# Fitting a helical minibinder to a cell-wall ligase

A tyrosine on a loop of the target marks one edge of this binding site, which runs across the face of a helix to a second tyrosine. The target is UDP-N-acetylmuramoyl-L-alanyl-D-glutamate--2,6-diaminopimelate ligase from Eubacteriales, possibly just one domain of it, and a 66-residue minibinder meets it with two helices. All structures and outcomes here are computed predictions, untested by experiment.

Target sequence: MELVPISKKFTILLDYAHNEVSTESLLTTLRAYKPHRLVVVFGCGGNRSKLRRYGMGEICAKMADFSILTEDNNRFEKVEDILADIRVGMNKGNPDAKFVEIPDRLDALHYAVDHAQEGDLIAVIGKGHETYRDREGVKTPFLERELLEEYAQQIGLE

Starting binder: MEEELDELEEEFLEAMQLAFHAFLREAIAGGFDLEELSEYFKLFNEFFEEFKEFFEEFKREVLESQ

The predicted pose of the binder on its target:
């Protein structure tokens, strides 16, 4: 778990949580701070069990106020197919769940910052301190702390 | 065998996260704010990453000893 102190108005943190059990535990813990909204940015890996996708969707739909569904390490799967499976879990967990789907994770991080409300707690989960993004077996640099800090600087975030 | 070791690693990492969350819940109840807890996040992250590296070495040794 890592705080990314890019604003005084809202809190954003990175965490390794990437399964239902650890995500439920994380979100339960963060609720104790009584944020304005608990927002989750997450995806699921490609070429991995679909059960995790359904479970992650279900728990985030139940426990987050708003979810941003995006890519993680897609590997050899299409991100759209992964998101569709997560959506099944979202609808099962809460048919009225509020969420958006943003396939590109950098765009998802920007969206989270751009639409953050005062007092929000945003948990960006799954990658933790991981330094790469895997698309079609190609790992490219992707360090979320730096990307968020760079974006905050670019837009003059306080 | 490799799948079993990967599942075991996941179980260890999950248990470490749950234990840390239990610590955080107690600290929050004790009145600590997120900024005060950020140094504990760093310490846990270092321990967490060192464990992952150690487990990868353990896994390699087990698979090589087949």
């Amino acid at each position: 778990m890592e705080l990314v102190p890019i604003s005084k108005k809202f809190t954003i943190l990175l965490d390794y949580a990437h399964n239902e059990v650890s995500t439920e535990s994380l979100l339960t813990t963060l609720r104790a701070y009584k944020p304005h909204r608990l927002v989750v940015v997450f995806g699921c890996g490609g070429n991995r069990s679909k059960l995790r996708r359904y479970g992650m969707g279900e728990i985030c739909a139940k426990m987050a106020d708003f979810s941003i569904l995006t890519e993680d390490n897609n590997r050899f799967e299409k991100v759209e197919d992964i998101l569709a499976d997560i959506r099944v879990g979202m609808n099962k967990g809460n048919p009225d769940a509020k969420f958006v789907e943003i396939p590109d994770r950098l765009d998802a991080l920007h969206y989270a910052v751009d639409h953050a409300q005062e007092g929000d707690l945003i948990a960006v989960i799954g990658k933790g301190h991981e330094t790469y993004r895997d698309r079609e077996g190609v790992k490219t640099p992707f360090l979320e702390r730096e990307l968020l800090e760079e974006y905050a600087q670019q837009i003059g975030l306080e | 065998m490799e799948e079993e070791l990967d599942e075991l690693e996941e179980e260890f990492l999950e248990a470490m996260q749950l234990a840390f969350h239990a610590f955080l819940r107690e600290a929050i109840a004790g009145g600590f704010d997120l900024e005060e807890l950020s140094e504990y996040f760093k310490l846990f992250n270092e321990f967490f990453e060192e464990f992952k590296e150690f487990f990868e070495e353990f896994k390699r040794e087990v698979l090589e000893s087949q």

Each variant is made from the incumbent, the best design so far. Residues belong to the binder unless labeled as the target's.

## The two helical faces

L24->R + N45->V + F48->E makes predicted binding much weaker. In the starting design, L24 on the first helix rests against target M1 and T29. On the second, N45 hydrogen-bonds to target H129 and the backbone of target M1, while F48 lies against the loop tyrosine, target Y16. The variant cannot be placed reliably. Putting charges into nonpolar contacts is a plausible cause, though no swap is isolated.

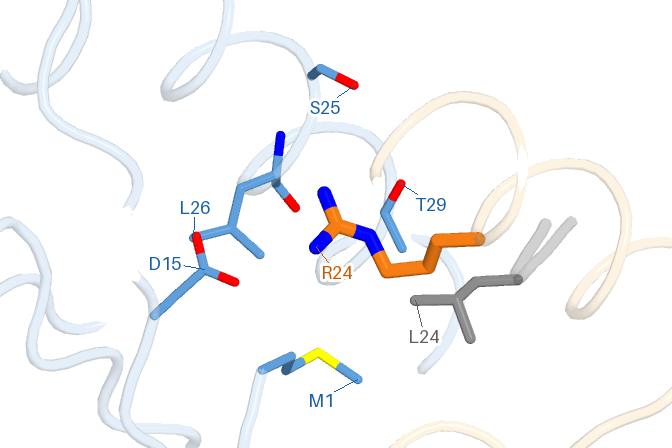
L24->R near target M1 and T29, with the old side chain gray, the new one orange and target residues blue. Throughout, dashed lines are the polar contacts of just the one model drawn; the text goes by what most predictions agree on, which may be fewer bonds.

From what the model says, Q17->H + F32->D + L37->D + E49->D likely has little effect on binding. H17 trades glutamine's hydrogen bond to the backbone of target A17 for packing against target Y16. D37 gains a hydrogen bond to target Y33, N45 loses its bond to target H129, and D32 and D49 hardly engage. Gains and losses may cancel, and the starting design stays.

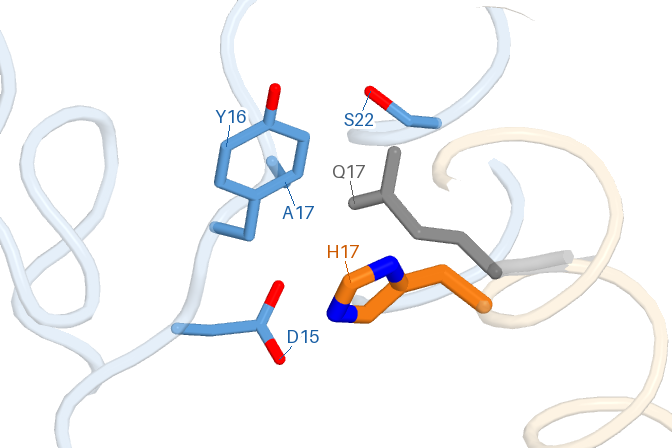
Q17->H beside target Y16 and A17.

The binder is altered by L34->S + E35->Q + F41->L + F48->A. Its predicted grip is thereby greatly loosened, and no dependable arrangement emerges. In the incumbent, L34 touches target L3 and Y33, F41 covers target M1 and L3, and E35 only grazes target L3. Shrinking L34, F41 and F48 together probably strips too much nonpolar surface from the second helix.

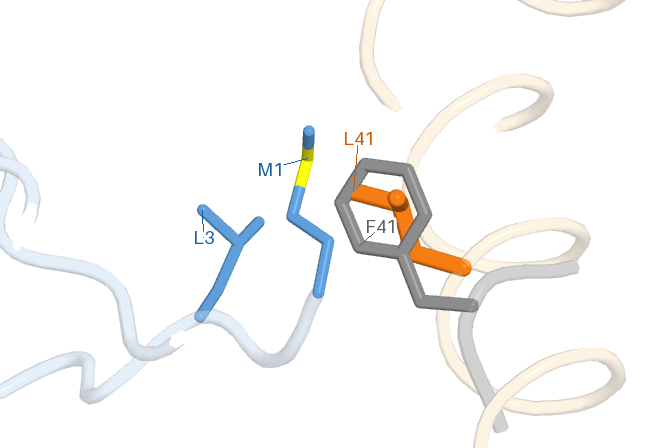
F41->L beside target M1 and L3.

Q17->P + R25->E + K52->L on the target: probable severe impairment, with the modelled placement uncertain. Q17 and R25 ordinarily hydrogen-bond to target A17 and T29 respectively, while K52 just brushes target Y16. Proline lacks the backbone hydrogen a helix needs and may distort this one, but the charge reversal at 25 could also matter.

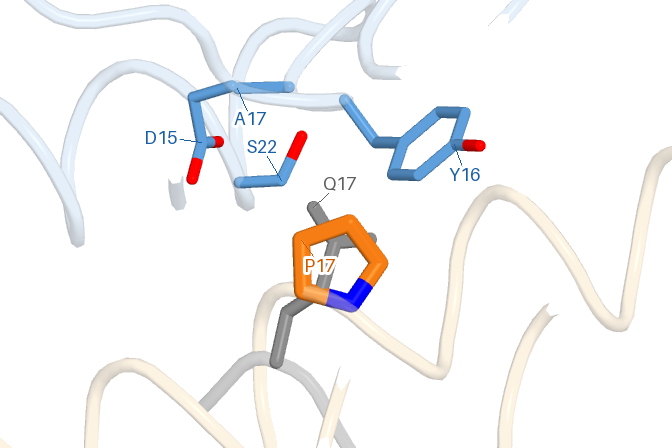
Q17->P near target Y16, A17 and S22.

So here's the deal with the Q17->I + E35->G + N45->S + F54->E variant: it is predicted to bind about the same. I17 leans on target Y16 instead of bonding to target A17. S45 keeps the hydrogen bond to target H129 but drops the one to target M1, and positions 35 and 54 remain peripheral. New bonds from H21 to target D15 and E49 to target Y16 may compensate. Nothing is carried forward.

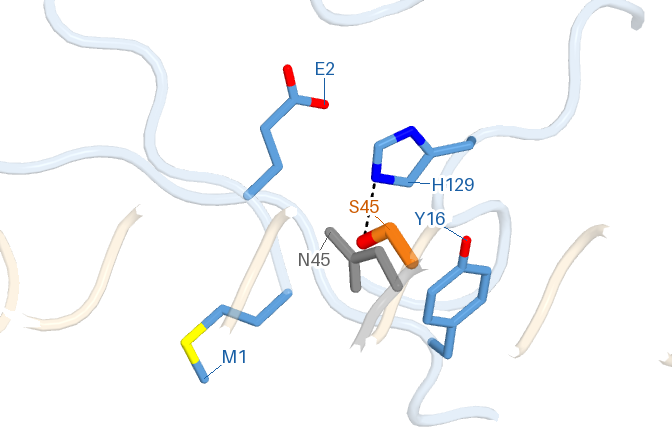
N45->S near target M1 and H129.

If we introduce Q17->L, what we expect to see is looser binding. Leucine also exchanges the bond to target A17 for contact with target Y16, while L13, E14 and L18 lose some packing. The missing bond may be costly, yet the histidine and isoleucine variants lose it and hold level. Their companion swaps or side-chain shapes could account for that; the contacts do not settle it.

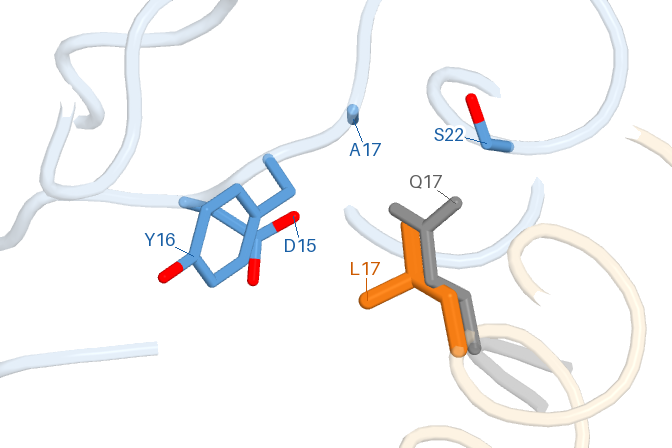
Q17->L beside target Y16 and A17.

## Along the target's helix

L24->K + E35->Q + L37->R makes computed binding far weaker, leaving no trustworthy complex. L37 only skims target Y33 and E35 is similarly marginal, but L24 sits against target M1 and T29. The cost of burying a lysine's charge there is a reasonable suspect.

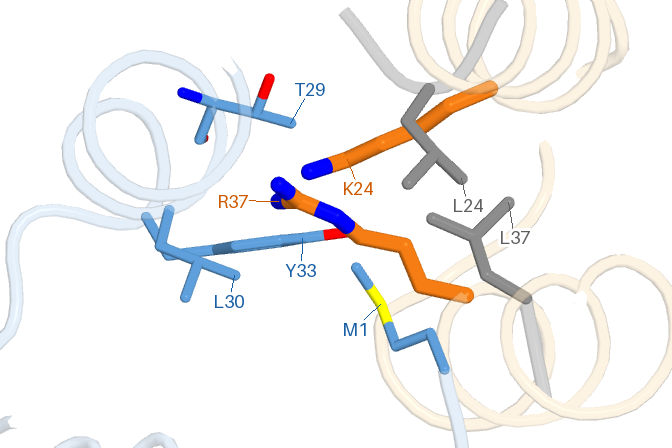
L24->K + L37->R near target M1, T29 and Y33, overlaid on the earlier design's pose.

From what the model says, H21->Y + I28->R + N45->S + E49->N likely enhances binding. H21 touches target S25 and L26, hydrogen-bonding to the serine. The larger Y21 keeps that packing, extends it to target M1, D15, S22 and T29, and bonds to target D15 instead. R28 preserves isoleucine's contact with target A32 and Y33 and adds a hydrogen bond to that alanine's backbone. S45 and N49 both bond to target H129, while Q17 shifts from target A17 to target Y16.

Tyrosine's broad ring and hydroxyl seem well suited to this mixed polar and nonpolar patch, but the credit belongs to the set. All four swaps enter the new incumbent.

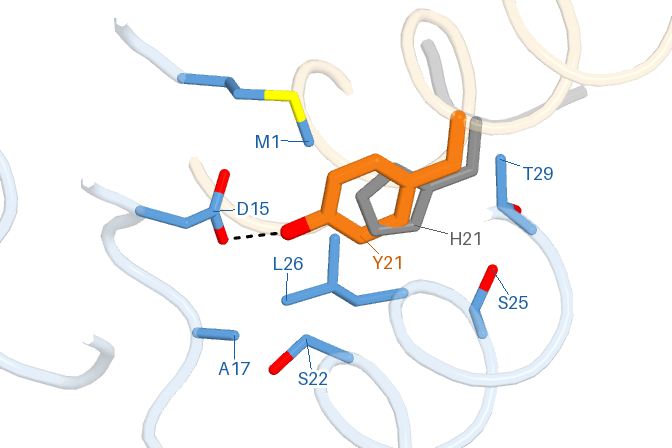
H21->Y among target M1, D15, S22, S25, L26 and T29.

The binder is altered by E10->M + Q17->L + R28->V. Its modelled grip is thereby sharply loosened, and its position becomes uncertain. Methionine cannot reproduce E10's hydrogen bonds to target Y16 and H18, nor valine the bond from R28 to target A32. Losing polar anchors at both ends of the helix may compound the effect of leucine at 17.

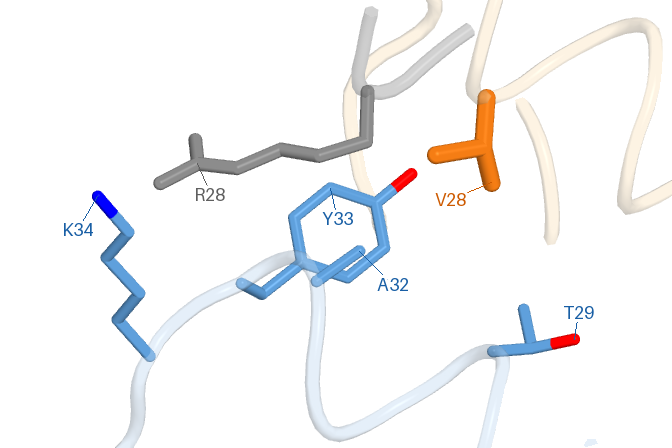
R28->V beside target A32 and Y33.

L18->I on the target: probable heavy impairment, by the model's estimate. Leucine nestles against target V21, whereas its isomer yields no convincing complex. Isoleucine branches closer to the backbone, which may spoil the fit or the helix, although so modest a contact does not explain so large a drop.

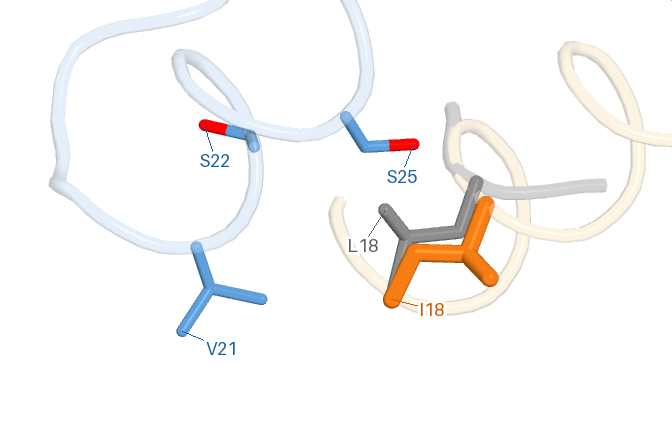
L18->I near target V21, S22 and S25, overlaid on the earlier design's pose.

## The second helix and the target's N-terminal residues

So here's the deal with R25->H + L34->D + S45->T + F48->Y: the variant is expected to bind far worse and has no reliable placement. The swaps touch the hydrogen bonds from R25 to target T29 and S45 to target H129, along with F48's contact with target Y16. Aspartate looks especially ill suited to replace L34 against target Y33 and L121, though any of the four could contribute.

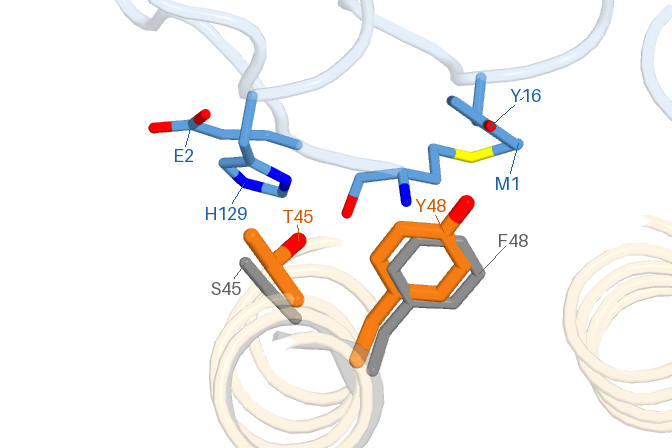
S45->T + F48->Y near target Y16 and H129, overlaid on the earlier design's pose.

If we introduce F41->I, what we see is tighter predicted binding. Isoleucine meets target M1 and L3 just as phenylalanine does, and K52 now settles against target Y16. The local partners are unchanged, so the reason is unclear; perhaps the smaller side chain lets the helix seat better. I41 joins the incumbent.

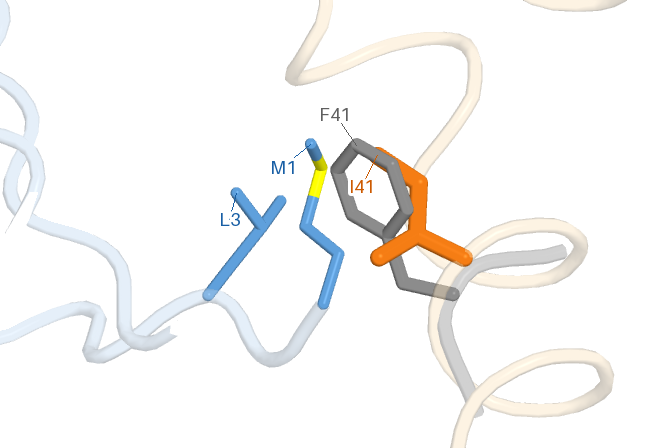
F41->I beside target M1 and L3.

F20->V + A27->L + L34->G makes predicted binding much weaker, with no clear docking arrangement. F20 and A27 have only glancing contact with target M1 and Y33 respectively, while L34 presses on target Y33. Glycine removes that side chain and tends to destabilize helices, either of which could contribute.

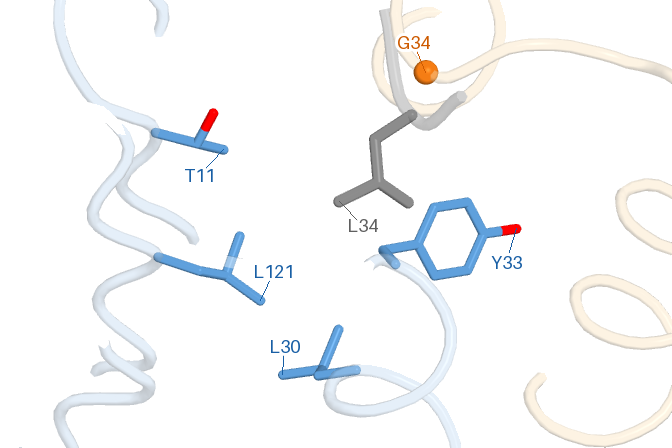
L34->G near target Y33 and L121, overlaid on the earlier design's pose.

## The first helix from end to end

From what the model says, L18->A + R25->H + R28->P likely diminishes binding greatly. A18 no longer reaches target V21. H25 still touches target T29, and P28 target A32 and Y33, but the arginines' hydrogen bonds disappear. Y21 and L24 also lose some packing, suggesting a poorer fit along the helix.

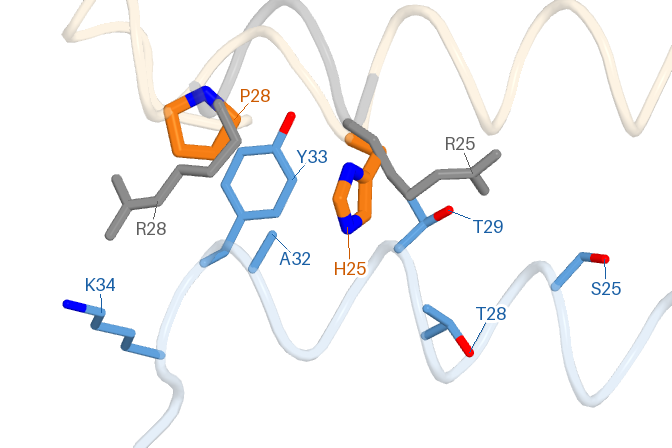
R25->H + R28->P facing target T28, T29, A32 and Y33.

The binder is altered by E14->T + F32->K + S38->D. Its computed grip is thereby tightened. T14 retains glutamate's hydrogen bond to target N19 and contact with target V21, K32 stays peripheral, and D38 engages target L3 more fully than serine. E10 gains a bond to target N19 while losing one to target H18, E35 bonds to target T11, and Q17 eases off target Y16. The benefit may come from these scattered adjustments, and all three swaps are kept.

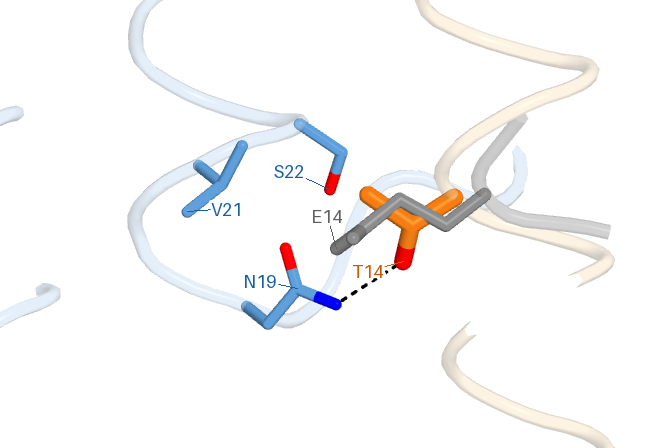
E14->T beside target N19, V21 and S22.

L24->T on the target: probable major impairment, with no credible modelled complex. The incumbent's leucine spans target M1 and T29, and its backbone bonds to target Y33. Threonine is shorter, more polar and less favorable in a helix. Together with the arginine and lysine variants, this single swap suggests a need for nonpolar bulk here.

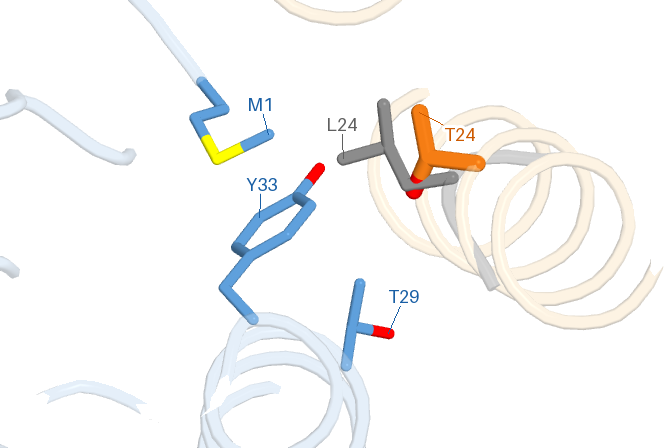
L24->T near target M1, T29 and Y33.

So here's the deal with E10->R + Q17->L + Y21->R + N49->D: predicted binding is far worse, and the binder's placement is unresolved. Arginine at 10 could turn a salt bridge with target R52 into repulsion, and at 21 it removes the central aromatic ring. The swaps at Q17, now lightly engaged, and N49, bonded to target H129, may add to the cost.

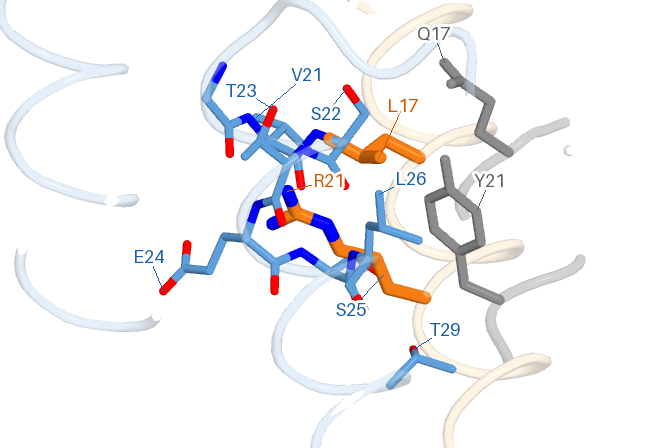
Y21->R + Q17->L near target S22, S25, L26 and T29, overlaid on the earlier design's pose.

## The interface as a whole

The best design carries E14->T + H21->Y + I28->R + F32->K + S38->D + F41->I + N45->S + E49->N. It is predicted to bind far better than the start, with a confidently modelled interface.

Its sequence: MEEELDELEEEFLTAMQLAFYAFLREARAGGKDLEELDEYIKLFSEFFNEFKEFFEEFKREVLESQ

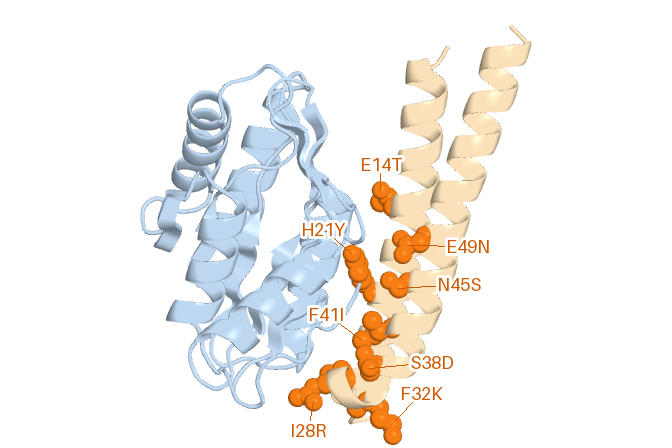
The whole final complex, with the target pale blue, the binder pale orange and side chains that differ from the start as orange spheres.

The predictions favor carefully shaped nonpolar contacts. Single swaps support leucine at 18 against target V21, leucine at 24 against target M1 and T29, and isoleucine over phenylalanine at 41 against target M1 and L3. Grouped swaps suggest a central tyrosine at 21 reaching target D15, with L34 against target Y33 and F48 against target Y16.

Around that core, the favored design uses polar side chains: E10 near target N19 and R52, T14 at target N19, R25 and R28 along the target's helix, and S45 and N49 at target H129. The predictions argue against isoleucine at 18, threonine at 24 and leucine at 17. Less directly, they also disfavor charges at the nonpolar positions, shrinking L34, and proline within the first helix.